# Antibody recognition of a DUF4180 domain-containing protein

Target, a DUF4180 domain-containing protein from Bacteroidales: MKEKSIISHQADGQTFLEVLSEKQFIGSVQDALDLIGEFFGQYYDGIIIHEHSISPRFFELKTRLAGDILQKFSNYHLRLAIVGDWSKYTSHSLAAFIVESNRGRMVNFATSTEEAVALLSRFK

Starting binder, an antibody Fv: VH: QVQLVQSGAEVKKPGSSVKVSCKASGYTFINHDIEWVRQAPGQGLEWMGIIYMIAGFADYNQRFKGRVTITADESTSTAYMELSSLRSEDTAVYYCARGGYDGGSDIDLWGQGTLVTVSS VL: DIVMTQTPLSLSVTPGQPASISCRSSQSLVDDEGYTYLHWYLQKPGQSPQLLIYEVSNRFSGVPDRFSGSGSGTDFTLKISRVEAEDVGVYYCMQSSGDTDTFGQGTKLEIK

The two are predicted to dock like this:
Amino acid sequence: MKEKSIISHQADGQTFLEVLSEKQFIGSVQDALDLIGEFFGQYYDGIIIHEHSISPRFFELKTRLAGDILQKFSNYHLRLAIVGDWSKYTSHSLAAFIVESNRGRMVNFATSTEEAVALLSRFK
Amino acid sequence: QVQLVQSGAEVKKPGSSVKVSCKASGYTFINHDIEWVRQAPGQGLEWMGIIYMIAGFADYNQRFKGRVTITADESTSTAYMELSSLRSEDTAVYYCARGGYDGGSDIDLWGQGTLVTVSS
Amino acid sequence: DIVMTQTPLSLSVTPGQPASISCRSSQSLVDDEGYTYLHWYLQKPGQSPQLLIYEVSNRFSGVPDRFSGSGSGTDFTLKISRVEAEDVGVYYCMQSSGDTDTFGQGTKLEIK
């Protein structure tokens, strides 16, 4: 069983749940849906995860894993931020995706939890 | 019927541009990325680039950097590839192709191809 | 770019006999989770390419079971257990592991 711990963050009247785990817990669209459903009955505006918690295939855009997962978050009106070290990636498509994503609200790529909260709270 | 239908053959002069269209039908357009591959006469397949539908941006094979523009129009379910500053070595059949889904296949449907001939 | 090398570049096969095509990549096509991004296509004379095998060994829908794929890491093989007249064309391996998809040179299959 994958073990997760949750830290709640409040910013600008919004609630973001940071989900911490030592192991990867999102490797499929169903895993993302399970995460969303785990907090059913609790009001929150978005989720913060760390890079190691999600399959590396998320960061290969050709697999469509990112697109499929983000569509589910959009369907539930939830935002996602991923905290990680983005400087190590050399893919042109991923670099462009990160830049464009950080201008909007679909998903944000941050280098710290503090930055993730700041990026997510820009929009209501 | 799931299909990709491309615009017709074109004859172009060196230095001009060509824009090939690729109309998708029979599936939800934004659920699959569109890639472009060309084949010069008697030669193999060369990948040109892709448009990622979820992100709304394109990425290109570096050998075409600066000359290729790939776009999509969701309202008409049509992707486009424009190649500028044409040279005689750009004479080829240009294919649009649909990226596979769910990590199982990378390209699972091809258009019929569009012959572009570049001659003076 | 990842270089894909096919051998042989040409095959002439008596109908009913097996055929084997090799594809070698310049670097491993395996990701951190064990997925291998190697695919096989057939381009019949006068036609667009069509997918045969994805991710090394999975036959695409409608592909006859006389086609099979195998291999790992950098070395891959497409086999046709009994070649038929409709199998003529050019076979390509392709990798989708890097930023740029790359194809092998192609292997032309002809009937002897």

Binder residues carry H: for the heavy chain or L: for the light, and target residues have no prefix. Numbering is sequential along each chain and follows no antibody scheme. All structures are computer models, and every effect on binding is predicted from them, not measured.

The site is largely helical, taking in stretches from S55 to Q71 and from S91 to F97. It offers positive charges at R57, K62 and R64, and nonpolar surface at L61, F97 and M106. Each mutant is compared with its parent, the best design so far.

## 1. L:E33F

Our model suggests that L:E33F hinders recognition of the target. The parent's glutamate, in CDR-L1, hydrogen-bonds to Q24 and S55 and rests against P56. Phenylalanine cannot be placed reliably, but its side chain could make neither bond, which may explain the loss.

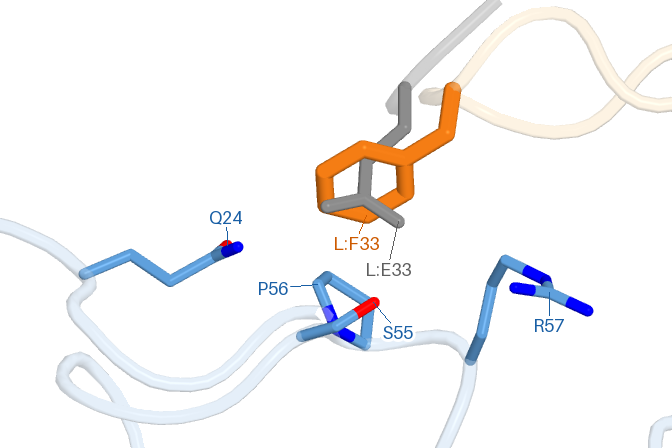
L:E33F with Q24, S55, P56 and R57, showing the old side chain in gray, the new in orange and target residues in blue. Dashes in these pictures mark polar contacts in a single prediction; the text follows the consensus of the predictions, so the two can differ.

## 2. H:D102G

What H:D102G does, basically, is reduce predicted binding. This CDR-H3 aspartate only grazes T63, and the mutant's pose is uncertain, so contacts do not explain the result. Glycine may make the loop too flexible.

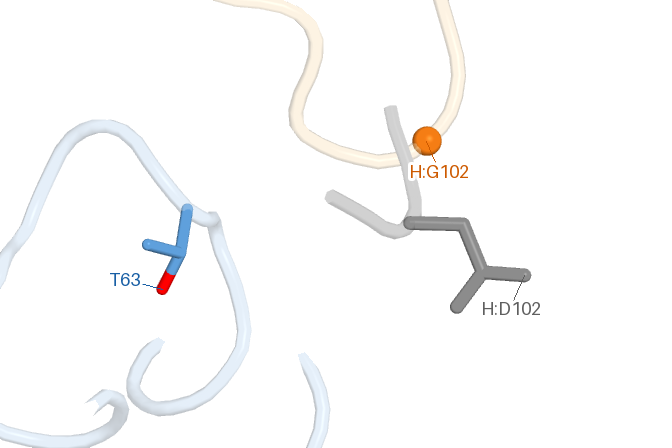
H:D102G with target T63.

## 3. H:Y52R

Think of H:Y52R as a downgrade to modelled binding. The CDR-H2 tyrosine lies against L61, K62 and S93. Arginine finds no dependable placement; it plausibly suffers from trading a broad ring for a positive charge beside K62.

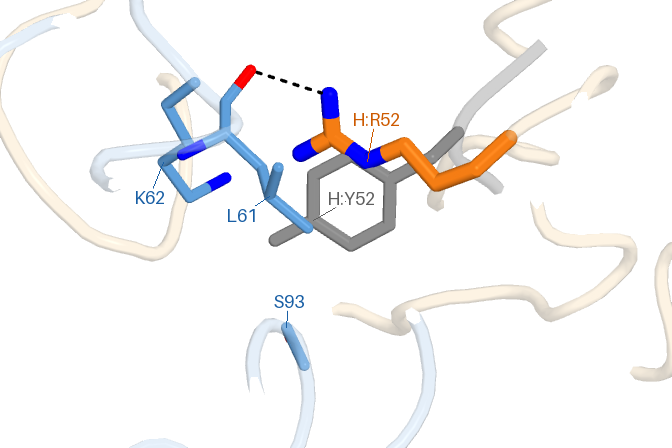
H:Y52R with target L61, K62 and S93.

## 4. H:D59R

The H:D59R form is predicted to grip the target less tightly. The CDR-H2 aspartate just reaches H92 and S93. The mutant's contacts are unresolved, but a much longer side chain of opposite charge may be hard to accommodate there.

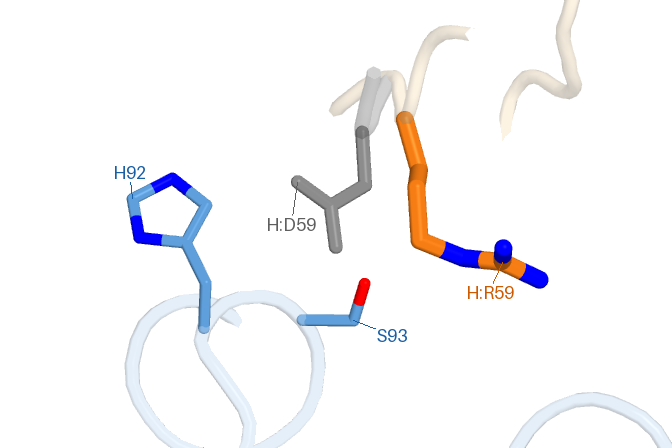
H:D59R with target H92 and S93.

## 5. H:N31V

The model suggests that H:N31V impairs recognition. This CDR-H1 asparagine hydrogen-bonds to R64 through its backbone, as valine could in principle. With no trustworthy structure for the mutant, the cause stays open, though a branched side chain might shift that backbone.

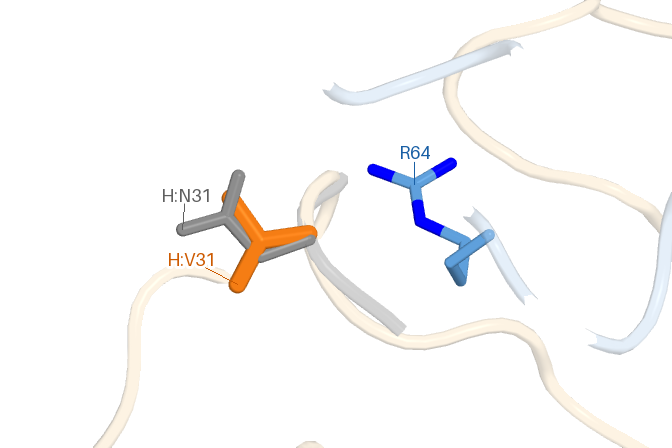
H:N31V laid onto the parent's pose, with target R64.

## 6. H:Y52Q

In essence, H:Y52Q lowers expected binding. The ring that meets L61, K62 and S93 is again removed, and glutamine's position is unclear. Since a neutral replacement also loses, the missing aromatic surface is a likelier common cause than charge.

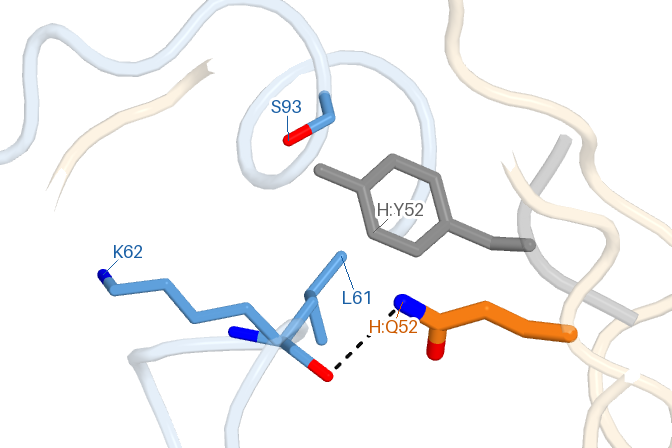
H:Y52Q with target L61, K62 and S93.

## 7. H:D33L and H:I54K

Think of H:D33L with H:I54K as a predicted downgrade. In the parent, H:D33 of CDR-H1 forms a salt bridge with R64, while H:I54 of CDR-H2 sits against G67 and M106. The mutant cannot be positioned with confidence. Losing the bridge or putting a charge against nonpolar surface could each be costly, and the two effects cannot be separated.

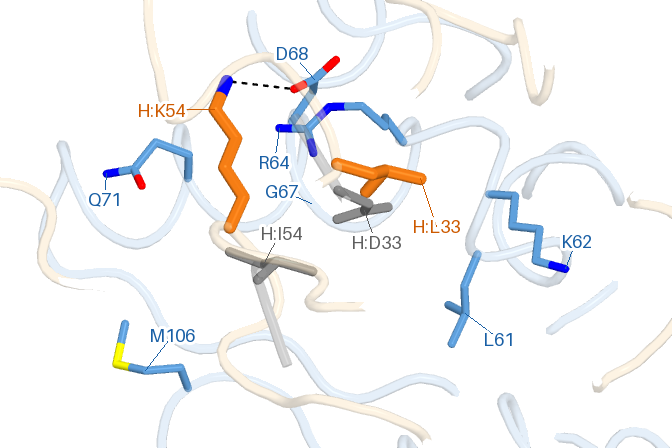
H:D33L and H:I54K with target residues including R64, G67 and M106.

## 8. L:D101S

The L:D101S form is predicted to grip more tightly, and becomes the parent. In CDR-L3, aspartate's salt bridge to K62 gives way to a hydrogen bond from serine. Elsewhere, framework residue H:W47 meets K62, while R64 gains a salt bridge with H:E35 and a bond to the backbone of H:G104, losing its bond to H:N31. The smaller, neutral partner may let the heavy chain settle better around both basic residues.

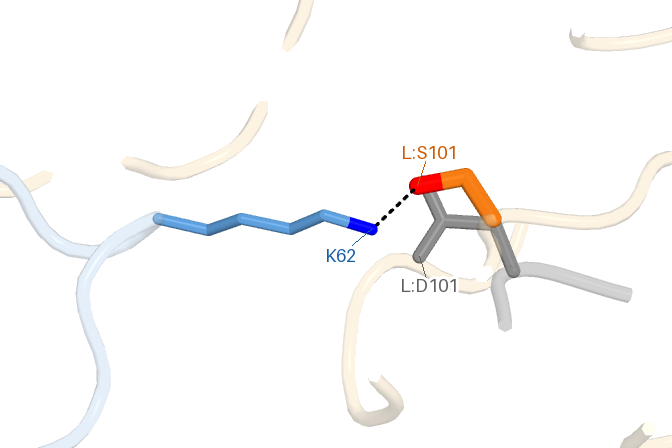
L:D101S with target K62.

## 9. L:Y37T

Our model suggests that L:Y37T severely hinders recognition. This CDR-L1 tyrosine leans on T63 in the parent. The mutant yields no reliable pose, but threonine, despite keeping a hydroxyl, is probably too short to span the same gap.

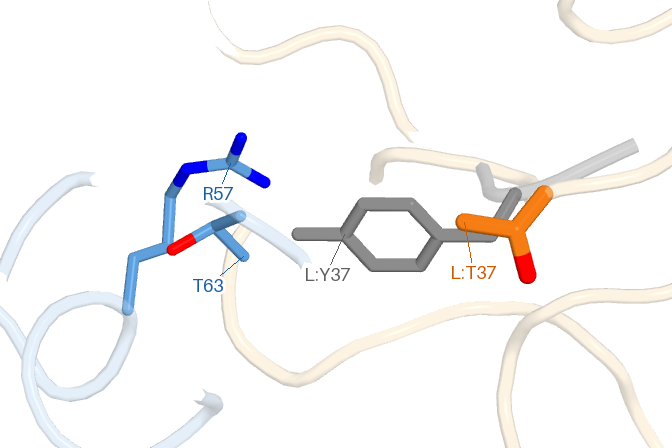
L:Y37T with target R57 and T63.

## 10. H:I50D

What H:I50D does is sharply reduce predicted binding. The CDR-H2 isoleucine has no consistent target contact, and the mutant's arrangement is uncertain, so contacts offer no explanation. Isoleucine may support neighbouring binder residues in a nonpolar setting that tolerates charge poorly.

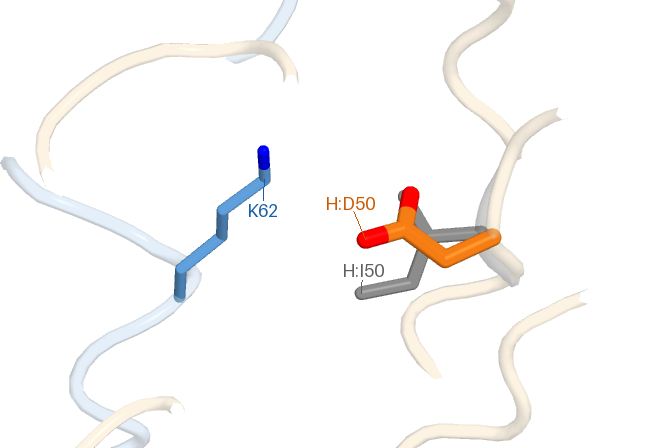
H:I50D laid onto the parent's pose, with target K62.

## 11. H:I30N and L:G98D

Think of H:I30N with L:G98D as an upgrade to computed binding; both swaps are carried forward. Before and after, the CDR-H1 position brushes Q71 and the CDR-L3 position bonds to K62 through its backbone. H:I54 gains contact with M106, while H:F57 loses L61 and F97. These shifts do not clearly explain the gain. Extra negative charge may suit the basic site, but neither swap can be credited alone.

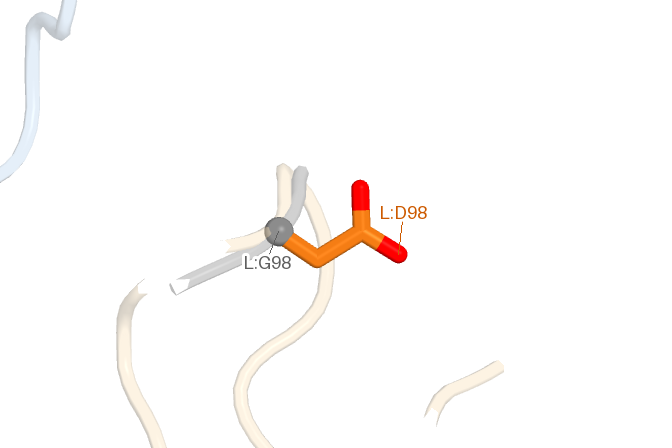
L:G98D, with no target residue near enough to be drawn.

## 12. L:D32S

The L:D32S form is expected to grip about as tightly, so the parent stays. The CDR-L1 aspartate has no lasting target contact, and serine merely skims P56. H:Y52 picks up S93 and H:F57 regains L61 and F97, showing that added contacts need not improve a prediction.

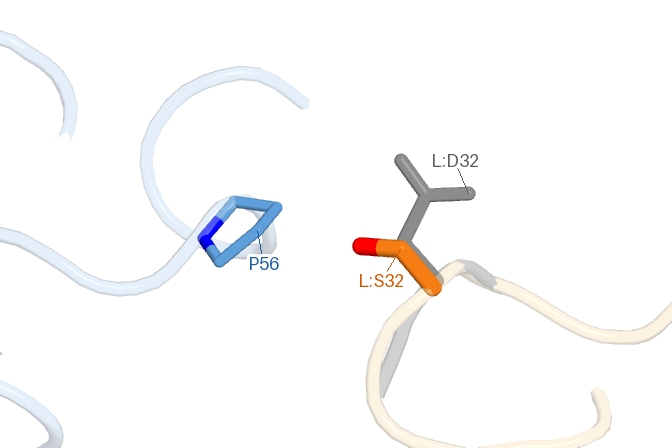
L:D32S with target P56.

## 13. L:Y37V

The model suggests that L:Y37V greatly weakens recognition. In this parent, tyrosine hydrogen-bonds to R57 and E60 and lies against T63. Valine keeps none of these contacts, and L:D32 ends up near the like-charged E60. As with threonine, a short side chain seems unable to replace the ring's reach.

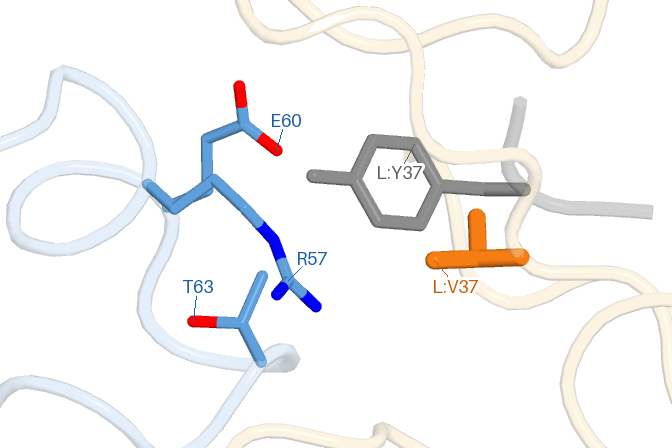
L:Y37V with target R57, E60 and T63.

## 14. H:Y101N and L:E33Y

Together, H:Y101N and L:E33Y reduce modelled binding. The CDR-H3 tyrosine rests on D68, whereas asparagine only brushes R64 and D68. In CDR-L1, the new tyrosine keeps glutamate's contact with P56 but loses its bond to S55. Elsewhere, H:Y52 gains contact with S93, L:D99 loses a bond to it, and H:I54 leaves Q71. The result echoes L:E33F, although either swap could be responsible.

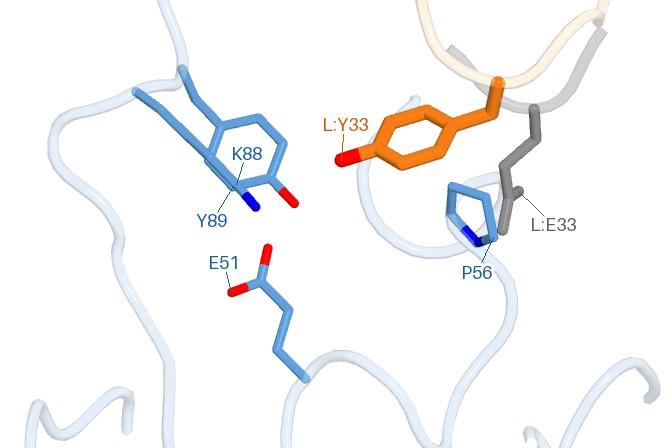
L:E33Y, with the old binder laid onto the new pose and target E51, P56, K88 and Y89 drawn.

## 15. H:D59R

Think of H:D59R, now made in the current parent, as a large predicted downgrade. Here the aspartate hydrogen-bonds to H92 and presses against S93, while arginine again has no credible placement. The penalty exceeds that in mutant 4, perhaps because the aspartate now has more to lose.

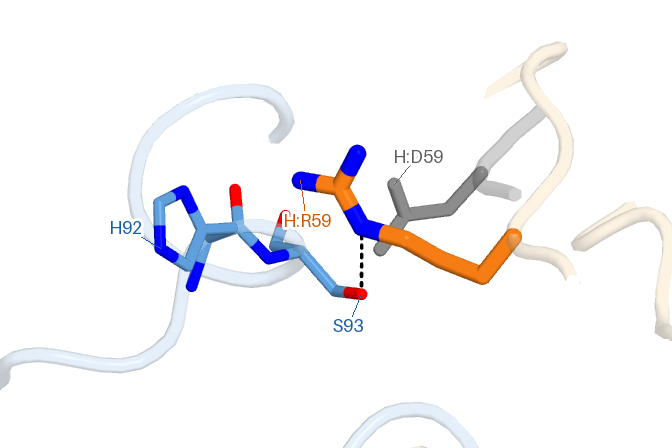
H:D59R with target H92 and S93.

## 16. H:A55L

The H:A55L form is predicted to grip more tightly, and the swap is kept. Alanine in CDR-H2 touches only F97; leucine also reaches L61 and G67. Its neighbour H:I54 gives up L70 and M106, but fuller coverage of this nonpolar patch appears to outweigh that loss.

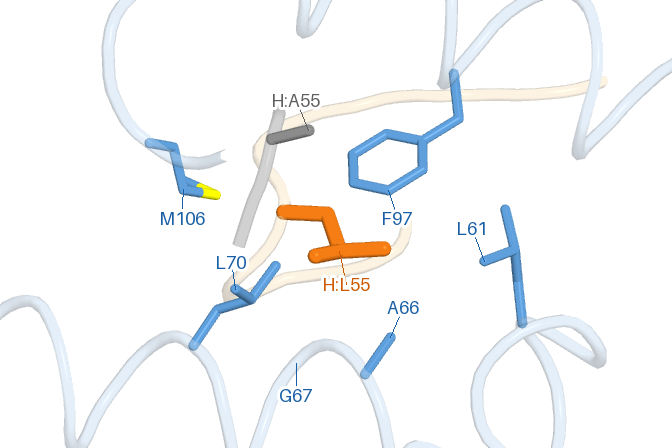
H:A55L with target L61, A66, G67, L70, F97 and M106.

## The resulting design and the target's preferences

The best design overall: VH: QVQLVQSGAEVKKPGSSVKVSCKASGYTFNNHDIEWVRQAPGQGLEWMGIIYMILGFADYNQRFKGRVTITADESTSTAYMELSSLRSEDTAVYYCARGGYDGGSDIDLWGQGTLVTVSS VL: DIVMTQTPLSLSVTPGQPASISCRSSQSLVDDEGYTYLHWYLQKPGQSPQLLIYEVSNRFSGVPDRFSGSGSGTDFTLKISRVEAEDVGVYYCMQSSDDTSTFGQGTKLEIK

It carries H:I30N, H:A55L, L:G98D and L:D101S. Its predicted binding is far better than that of the starting binder, with moderate confidence in the modelled interface.

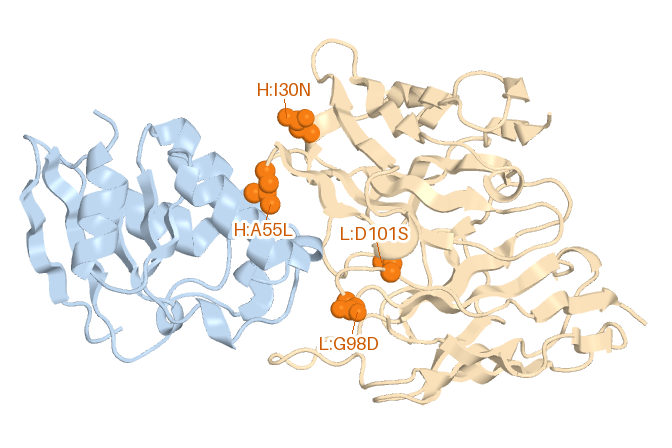
The whole final complex, with the target in pale blue, the binder in pale orange and side chains that differ from the start as orange spheres.

The predictions favor polar and acidic partners around the target's basic residues. R64 pairs with H:D33, R57 with L:D31 and L:Y37, and K62 with L:S101 and the backbones of L:D98 and L:D99. A salt bridge is not always preferred: at L:101, serine does better than aspartate. Hydrogen-bonding acids are also favored at L:33, facing S55, and H:59, facing H92 and S93.

For shape, the models favor tyrosines at H:52 and L:37, and leucine over alanine at H:55, flanked by the nonpolar H:I54 and H:F57. They argue most strongly against shortening L:Y37, placing aspartate at H:50 or placing arginine at H:59. Glycine at H:102 and valine at H:31 are also disfavored, so even side chains with little direct contact deserve care.